# Designing a minibinder against PtsN

The target is PtsN, the PTS IIA-like nitrogen regulatory protein of Gammaproteobacteria.

Target sequence: MMQLKEFLTPAQVLVDVNVTSKKRALEVIAKTVAATCASVDEQQVFDQLIDRERLGTTGFGNGVAIPHCRMESCEEPIVAIMKLATGIDFDAVDDQPVDILIGLVVPAEATDEHLQLLKQIAELLSNSELCKQIRATTDNQQLYQIIVNGVGNT

Starting binder sequence: QSISELFDEAVEFLIEAFKEHGSFDDIIDDLVEFMERKFGKFFKKNGEEFFKELKKYAKKNMKSLDDLLFFFFAFANLMKKLNQ

All structures and binding effects below come from computation, not from measurement.

## 1. V11Q, I15R and F73Q

In the binder's helix 1, Val11 touches target Lys119 and Ile15 touches target Asp112. Phe73, in helix 4, rests against the target's Phe60, Leu118, Lys119 and Ala122. Together these substitutions are predicted to reduce binding sharply. No reliable bound arrangement emerges. Making all three nonpolar side chains polar plausibly costs hydrophobic contact, and the starting design remains the running best.

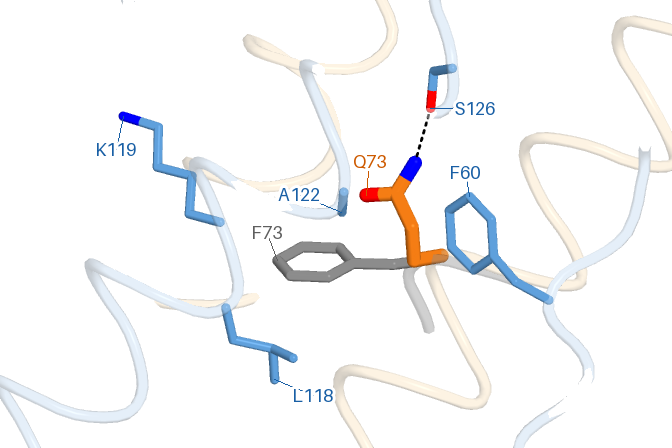
F73Q near target Phe60, Leu118, Lys119 and Ala122, with the old side chain gray, the new one orange and target residues blue. In every panel, a dashed line is a polar contact in that particular model; only those that persist from model to model count as bonds in the text.

## 2. L78Y

Binder Leu78, in helix 4, only grazes target Asp94. Predicted binding under L78Y is essentially preserved. The longer tyrosine makes fuller contact with Asp94, but touching this charged loop residue seems to add little. The substitution is not kept.

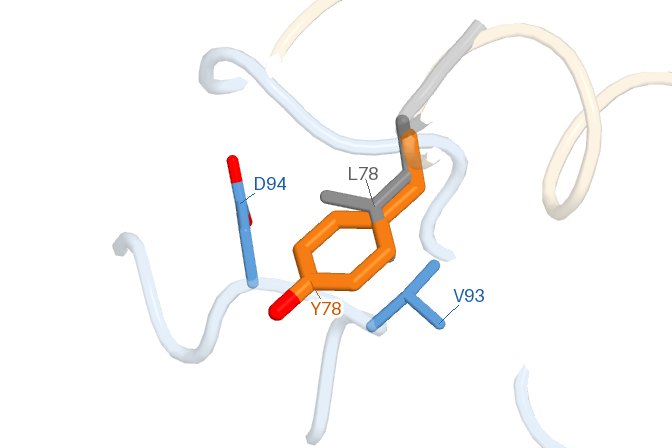
L78Y beside target Val93 and Asp94.

## 3. A74K

Binder Ala74, in helix 4, sits against target Phe60. A74K brings a large loss of predicted affinity. Lysine hydrogen-bonds to the backbone of target Thr57 and reaches Val93, but leaves Phe60. Binder Asp66 and Asp67 also lose their packing against target Arg70 and Arg52, respectively. A long, charged side chain may be hard to accommodate here, even with a hydrogen bond.

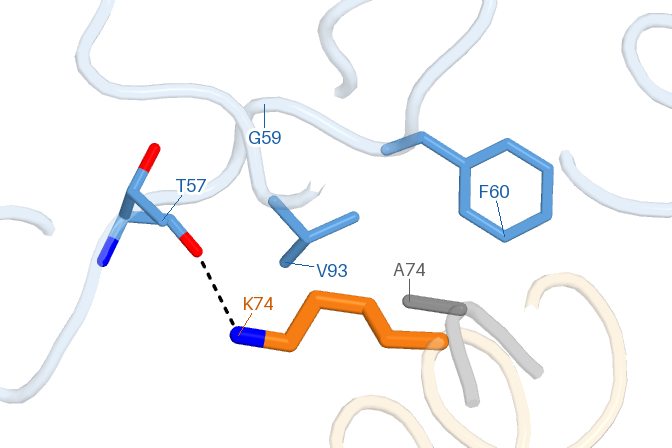
A74K among target Thr57, Gly59, Phe60 and Val93.

## 4. F70H, F72Y and F73M

All three positions lie in binder helix 4. Phe70 nestles among target Thr58, Phe60, Ile66 and His68, Phe72 has no lasting target contact, and Phe73 covers the patch from Phe60 to Ala122. The computed verdict is a heavy loss, with no dependable placement of the binder. Altering both contacting rings probably disrupts the hydrophobic center of the interface, though the effects cannot be separated.

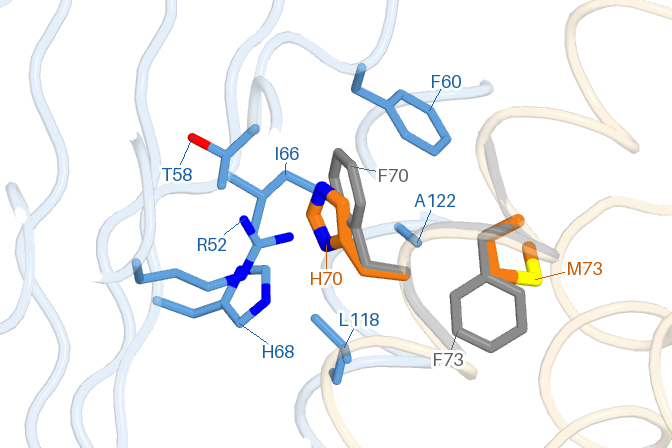
F70H and F73M laid onto the earlier design's pose, near target Phe60, Ile66, His68 and Leu118.

## 5. F73L, A74Q and L78Y

In helix 4, binder Phe73 meets target Phe60, Leu118, Lys119 and Ala122, Ala74 meets Phe60, and Leu78 brushes Asp94. This variant is expected to bind more avidly than the running best, and replaces it.

The smaller Leu73 keeps contact with target Ala122. Gln74 hydrogen-bonds to the backbone of target Thr57 and Gly59 while touching Phe60 and Val93, and Tyr78 lies against Val93 and Asp94. Binder Phe70 now reaches target Leu118 too. Glutamine's neutral amide can both donate and accept hydrogen bonds, which may suit this loop better than lysine did. Still, the gain belongs to the combination, and L78Y alone was neutral.

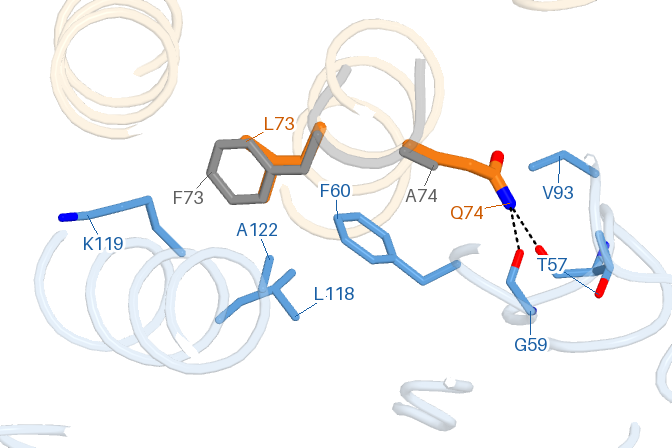
F73L and A74Q with target Thr57, Gly59, Phe60, Val93 and Ala122.

## 6. S64N

Binder Ser64, in the loop before helix 4, has only a glancing contact with target Arg70. In this binder, S64N is not predicted to alter binding appreciably. Asparagine leans more fully against Arg70, apparently to little benefit, so serine stays.

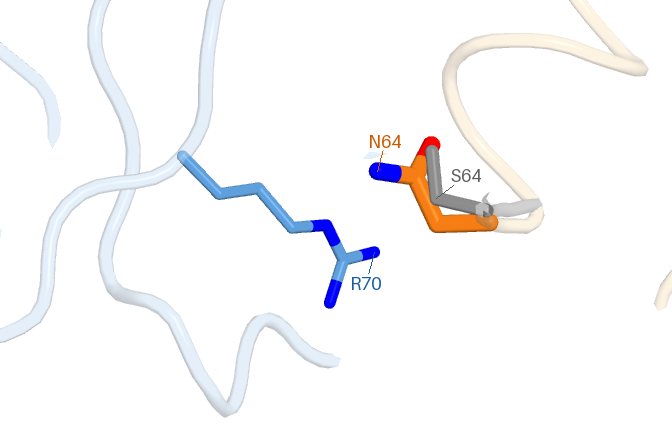
S64N next to target Arg70.

## 7. F7A, E33K and K63M

Binder Phe7, in helix 1, spans target Phe60, Lys119, Ala122 and Glu123. Glu33, in helix 2, makes no persistent target contact, and the loop residue Lys63 touches target Leu55. Modelled binding under these substitutions is impaired. Ala7 retains only Lys119, while Lys33 stays clear of the target and Met63 still meets Leu55. Binder Tyr57 also loses its hydrogen bond to the Leu55 backbone. The missing ring is a likely cause, though not an isolated one.

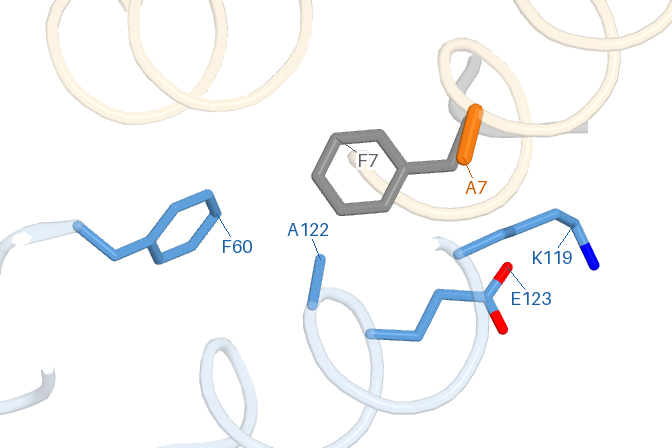
F7A facing target Phe60, Lys119, Ala122 and Glu123.

## 8. F70M

Binder Phe70 fills a pocket lined by target Thr58, Phe60, Ile66, His68 and Leu118. F70M gives a loss of predicted affinity. Methionine holds on to Ile66 and His68 but gives up the rest. Hydrophobicity alone seems insufficient, since a slender, flexible chain cannot cover the surface that a flat ring does.

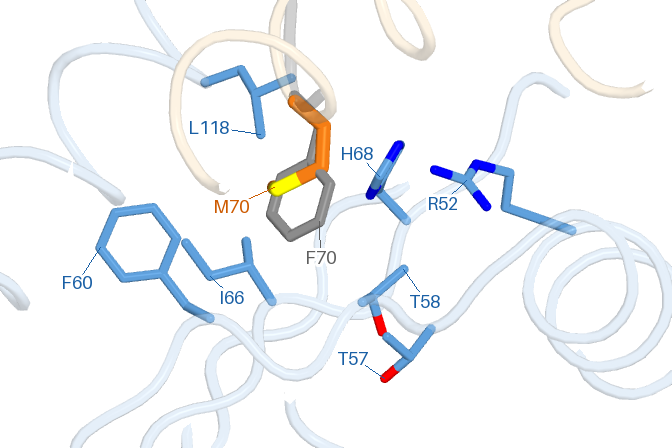
F70M amid target Thr58, Phe60, Ile66, His68 and Leu118.

## 9. D8N, Y57L and Q74E

Binder Asp8, in helix 1, forms a salt bridge with target Lys119 but also sits near the like-charged Glu123. Tyr57, in helix 3, hydrogen-bonds to the backbone of target Leu55, and Gln74 to that of Thr57 and Gly59. The prediction for this variant is a severe loss, and its position on the target is uncertain. Each substitution removes something potentially useful: the charge at 8, the hydroxyl at 57 and the hydrogen-bond donor at 74.

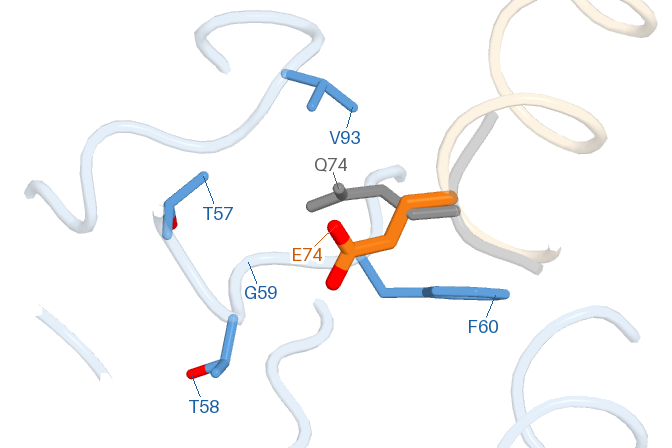
Q74E laid onto the earlier design's pose, beside target Thr57, Gly59, Phe60 and Val93.

## 10. L69M

Binder Leu69, in helix 4, lies against target Leu115 and Leu118. The L69M variant is expected to bind less avidly than the running best. Methionine keeps both partners and adds Lys119, while binder Val11 loses touch with target Gln116. The contacts do not readily explain the decline, though methionine's greater flexibility may carry a cost.

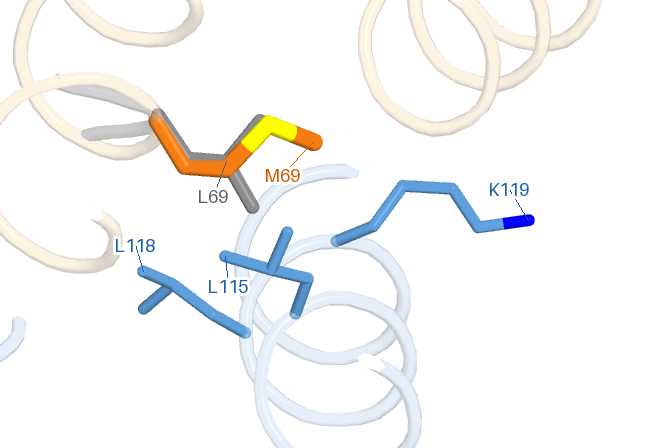
L69M against target Leu115, Leu118 and Lys119.

## 11. D66L

Binder Asp66, near the start of helix 4, rests against target Arg70 and forms a salt bridge with it. In this binder, D66L boosts predicted binding, and the variant becomes the running best.

Leucine gives up the salt bridge and settles against target His68 and Leu118, while binder Ser64 moves into contact with Arg70. Both of leucine's partners also border binder Phe70, so it probably extends the hydrophobic center. A salt bridge competes with water and can be worth less than well-placed nonpolar surface.

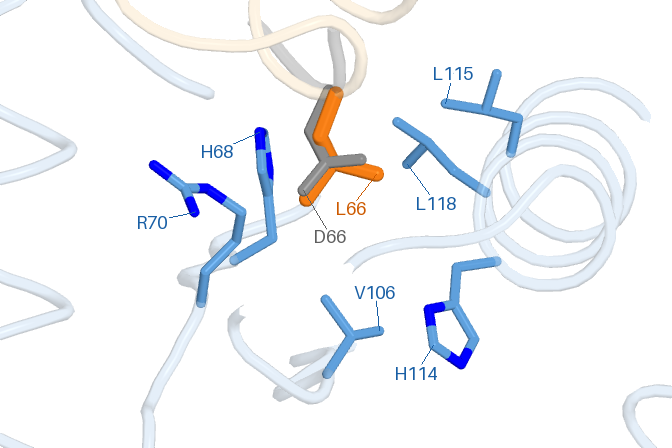
D66L with target His68, Arg70, Leu115 and Leu118.

## 12. S64N

With Leu66 in place, binder Ser64 already touches target Arg70. Computed binding under S64N is again about the same. Asparagine simply maintains that contact, suggesting that either small polar residue will serve. Serine is retained.

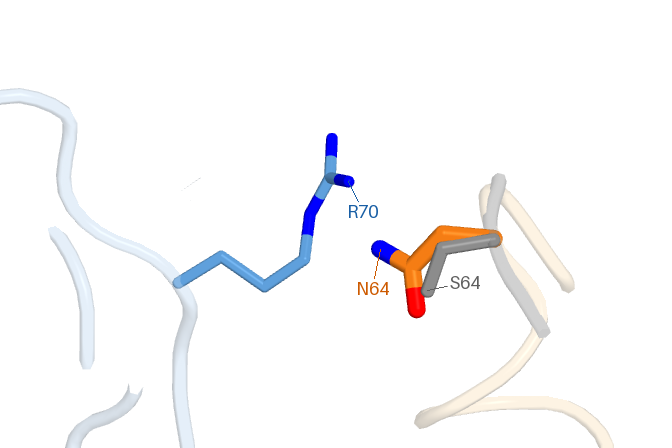
S64N alongside target Arg70.

## 13. I3F, S4K and K63F

In binder helix 1, Ile3 skims target Ser126 and Ser4 hydrogen-bonds to target Glu123. The loop residue Lys63 touches target Leu55. This variant shows a steep drop in predicted affinity, and the binder shifts on the target.

Phe3 and Phe63 gain no new partners. Lys4 still touches Glu123, but loses the hydrogen bond and brings its positive charge near target Lys119. The hydrogen bond from binder Tyr57 to Leu55 also disappears. Repulsion and added bulk could both contribute.

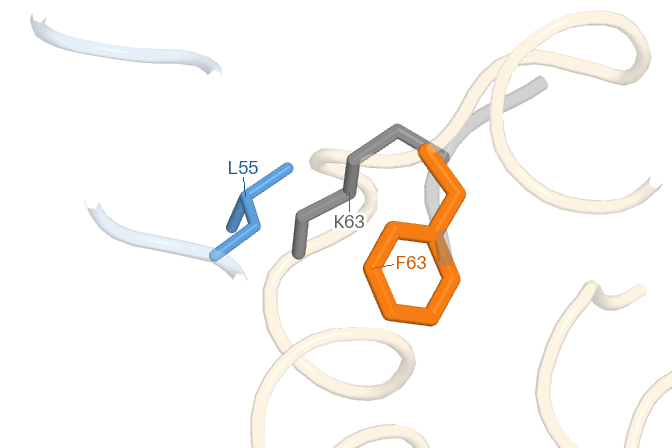
K63F beside target Leu55.

## 14. F7V, L65I and L69I

Binder Phe7 covers target Phe60, Lys119, Ala122 and Glu123. In helix 4, Leu65 touches target Leu115, and Leu69 touches Leu115 and Leu118. The modelled verdict is a large loss. Val7 reaches only Lys119, Ile65 keeps Leu115, and Ile69 lets go of Leu118. All three new residues branch at the beta carbon, which may both shorten their reach and make the helices less stable.

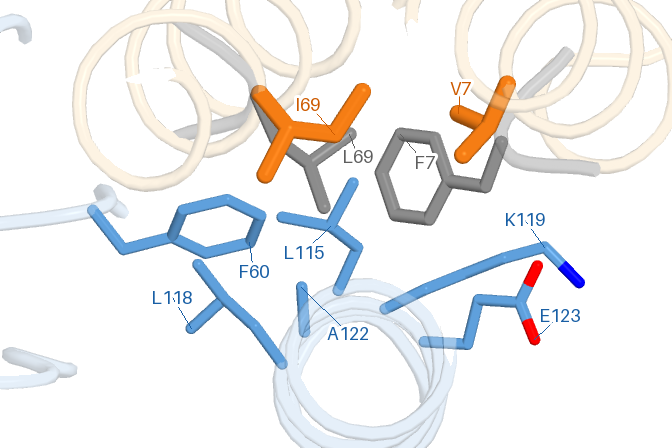
F7V and L69I with target Phe60, Leu115, Leu118, Lys119 and Ala122.

## 15. F70T

Binder Phe70 occupies the pocket formed by target Thr58, Phe60, Ile66, His68 and Leu118. The F70T variant is expected to bind far less avidly than the running best, and no trustworthy complex is obtained. Small and partly polar, threonine presumably leaves much of the pocket empty, a harsher version of the problem with methionine.

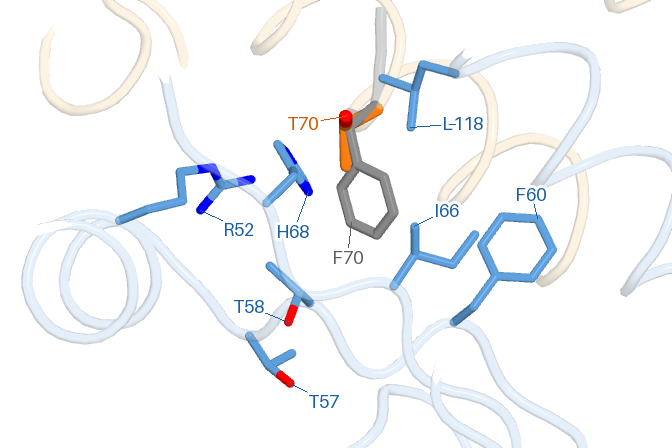
F70T laid onto the earlier design's pose, among target Thr58, Phe60, Ile66, His68 and Leu118.

## 16. I15D, F70W and L73Y

Binder Ile15 touches target Asp112, Phe70 sits in its pocket, and Leu73 contacts target Leu118 and Ala122. In this binder, the three substitutions greatly reduce predicted binding and leave the binding mode unresolved. Asp15 would put like charges together, while tryptophan and tyrosine could crowd the center. This variant cannot tell us which matters most.

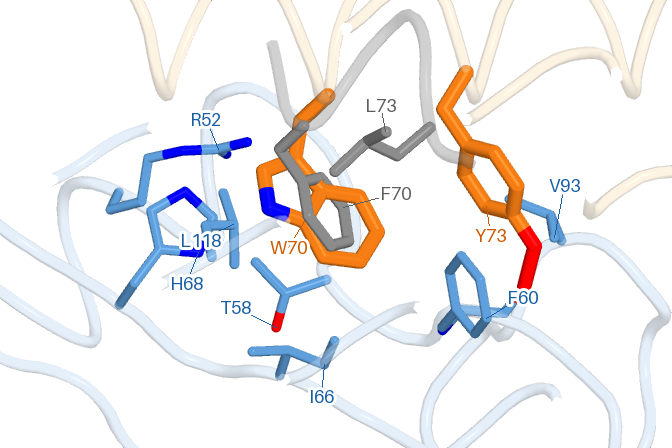
F70W and L73Y near target Phe60, Ile66, His68 and Leu118.

## 17. L73M

Binder Leu73 bears on target Leu118 and Ala122. Predicted binding under L73M is badly impaired, with no convincing docked structure. Methionine may lack the defined shape of leucine or the original phenylalanine, but there are no reliable contacts to explain so large an effect.

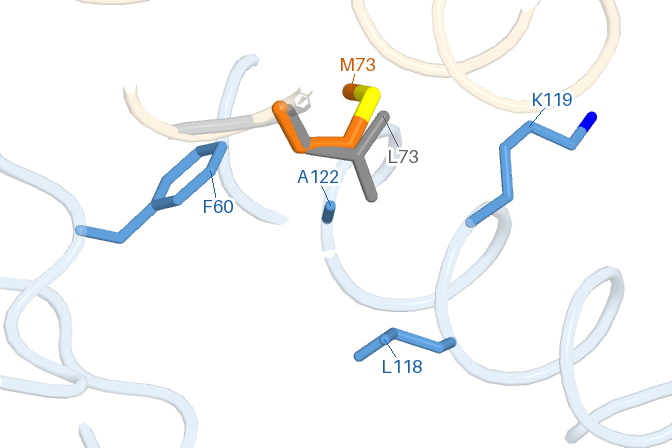
L73M laid onto the earlier design's pose, near target Phe60, Leu118, Lys119 and Ala122.

## 18. S64Q, L69F and L73M

Binder Ser64 touches target Arg70, Leu69 touches Leu115 and Leu118, and Leu73 touches Leu118 and Ala122. The variant loses predicted affinity, though less than L73M alone.

Gln64 hydrogen-bonds to Arg70, Phe69 trades Leu118 for Lys119, and Met73 spreads across Phe60, Leu118, Lys119 and Ala122. Methionine can therefore fit at 73, perhaps helped by one or both accompanying substitutions. Touching more of the target does not guarantee a better prediction.

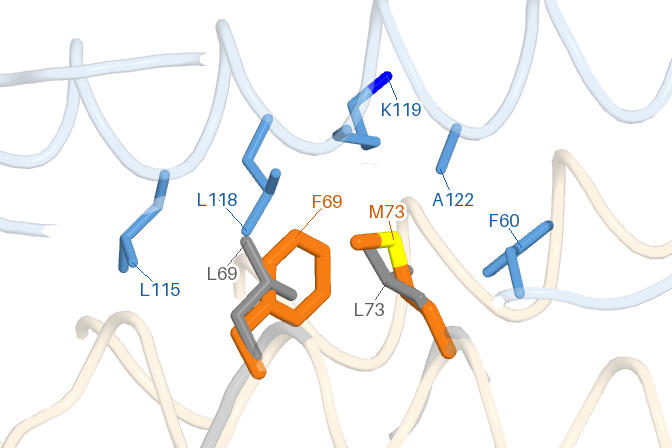
L73M and L69F with target Phe60, Leu115, Leu118, Lys119 and Ala122.

## 19. F7D

The ring of binder Phe7 lies across target Phe60, Lys119, Ala122 and Glu123. For F7D, the computed verdict is a major loss. Aspartate still touches Lys119 but sets its negative charge near Glu123. Helix 4 suffers too, as binder Leu73, Gln74 and Tyr78 part from target Ala122, Phe60 and Asp94, respectively. As the alanine and valine variants also suggest, this site seems to need a large nonpolar group.

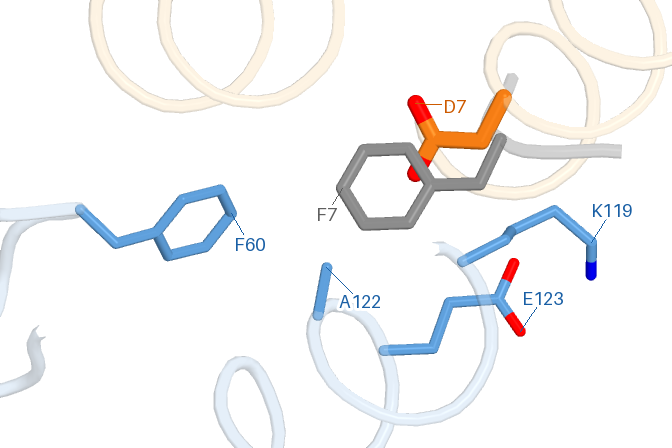
F7D opposite target Phe60, Lys119, Ala122 and Glu123.

## The final design and what PtsN wants

The best design overall is variant 11, which carries D66L, F73L, A74Q and L78Y. It is predicted to bind far better than the starting design, and its interface is modelled with confidence.

Final binder sequence: QSISELFDEAVEFLIEAFKEHGSFDDIIDDLVEFMERKFGKFFKKNGEEFFKELKKYAKKNMKSLLDLLFFFLQFANYMKKLNQ

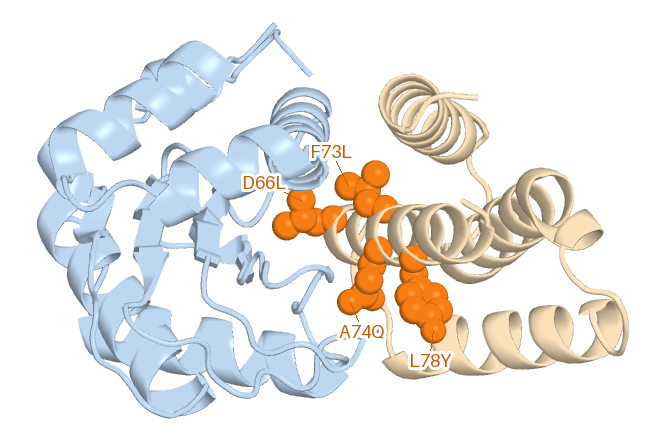
The whole final complex, with the target pale blue, the binder pale orange and the side chains that differ from the start as orange spheres.

The predictions favor a closely fitted hydrophobic center, supplied mainly by binder helix 4. They prefer phenylalanine at binder position 70, in the pocket around target Phe60, Ile66 and His68, and at position 7, over target Phe60 and Ala122. Leucines at 66, 69 and 73 gather around target Leu118, and at 66 leucine is favored even at the price of a salt bridge.

Around this center, the favored design offers matched polar groups, although their individual contributions are untested. Binder Gln74, Asn77 and Tyr57 hydrogen-bond to the target backbone from Leu55 to Phe60, and Ser4 to target Glu123. Binder Asp8, Asp67 and Lys81 pair with target Lys119, Arg52 and Asp94, respectively. There is some latitude at the edge, with serine or asparagine at 64 and leucine or tyrosine at 78.

The predictions argue against small or polar residues at binder positions 7 and 70, lone methionine substitutions at 69, 70 or 73, and lysine at 74. Variants that bring like charges together near target Lys119 or Glu123 also tend to fare poorly, although the final design tolerates Asp8 near Glu123.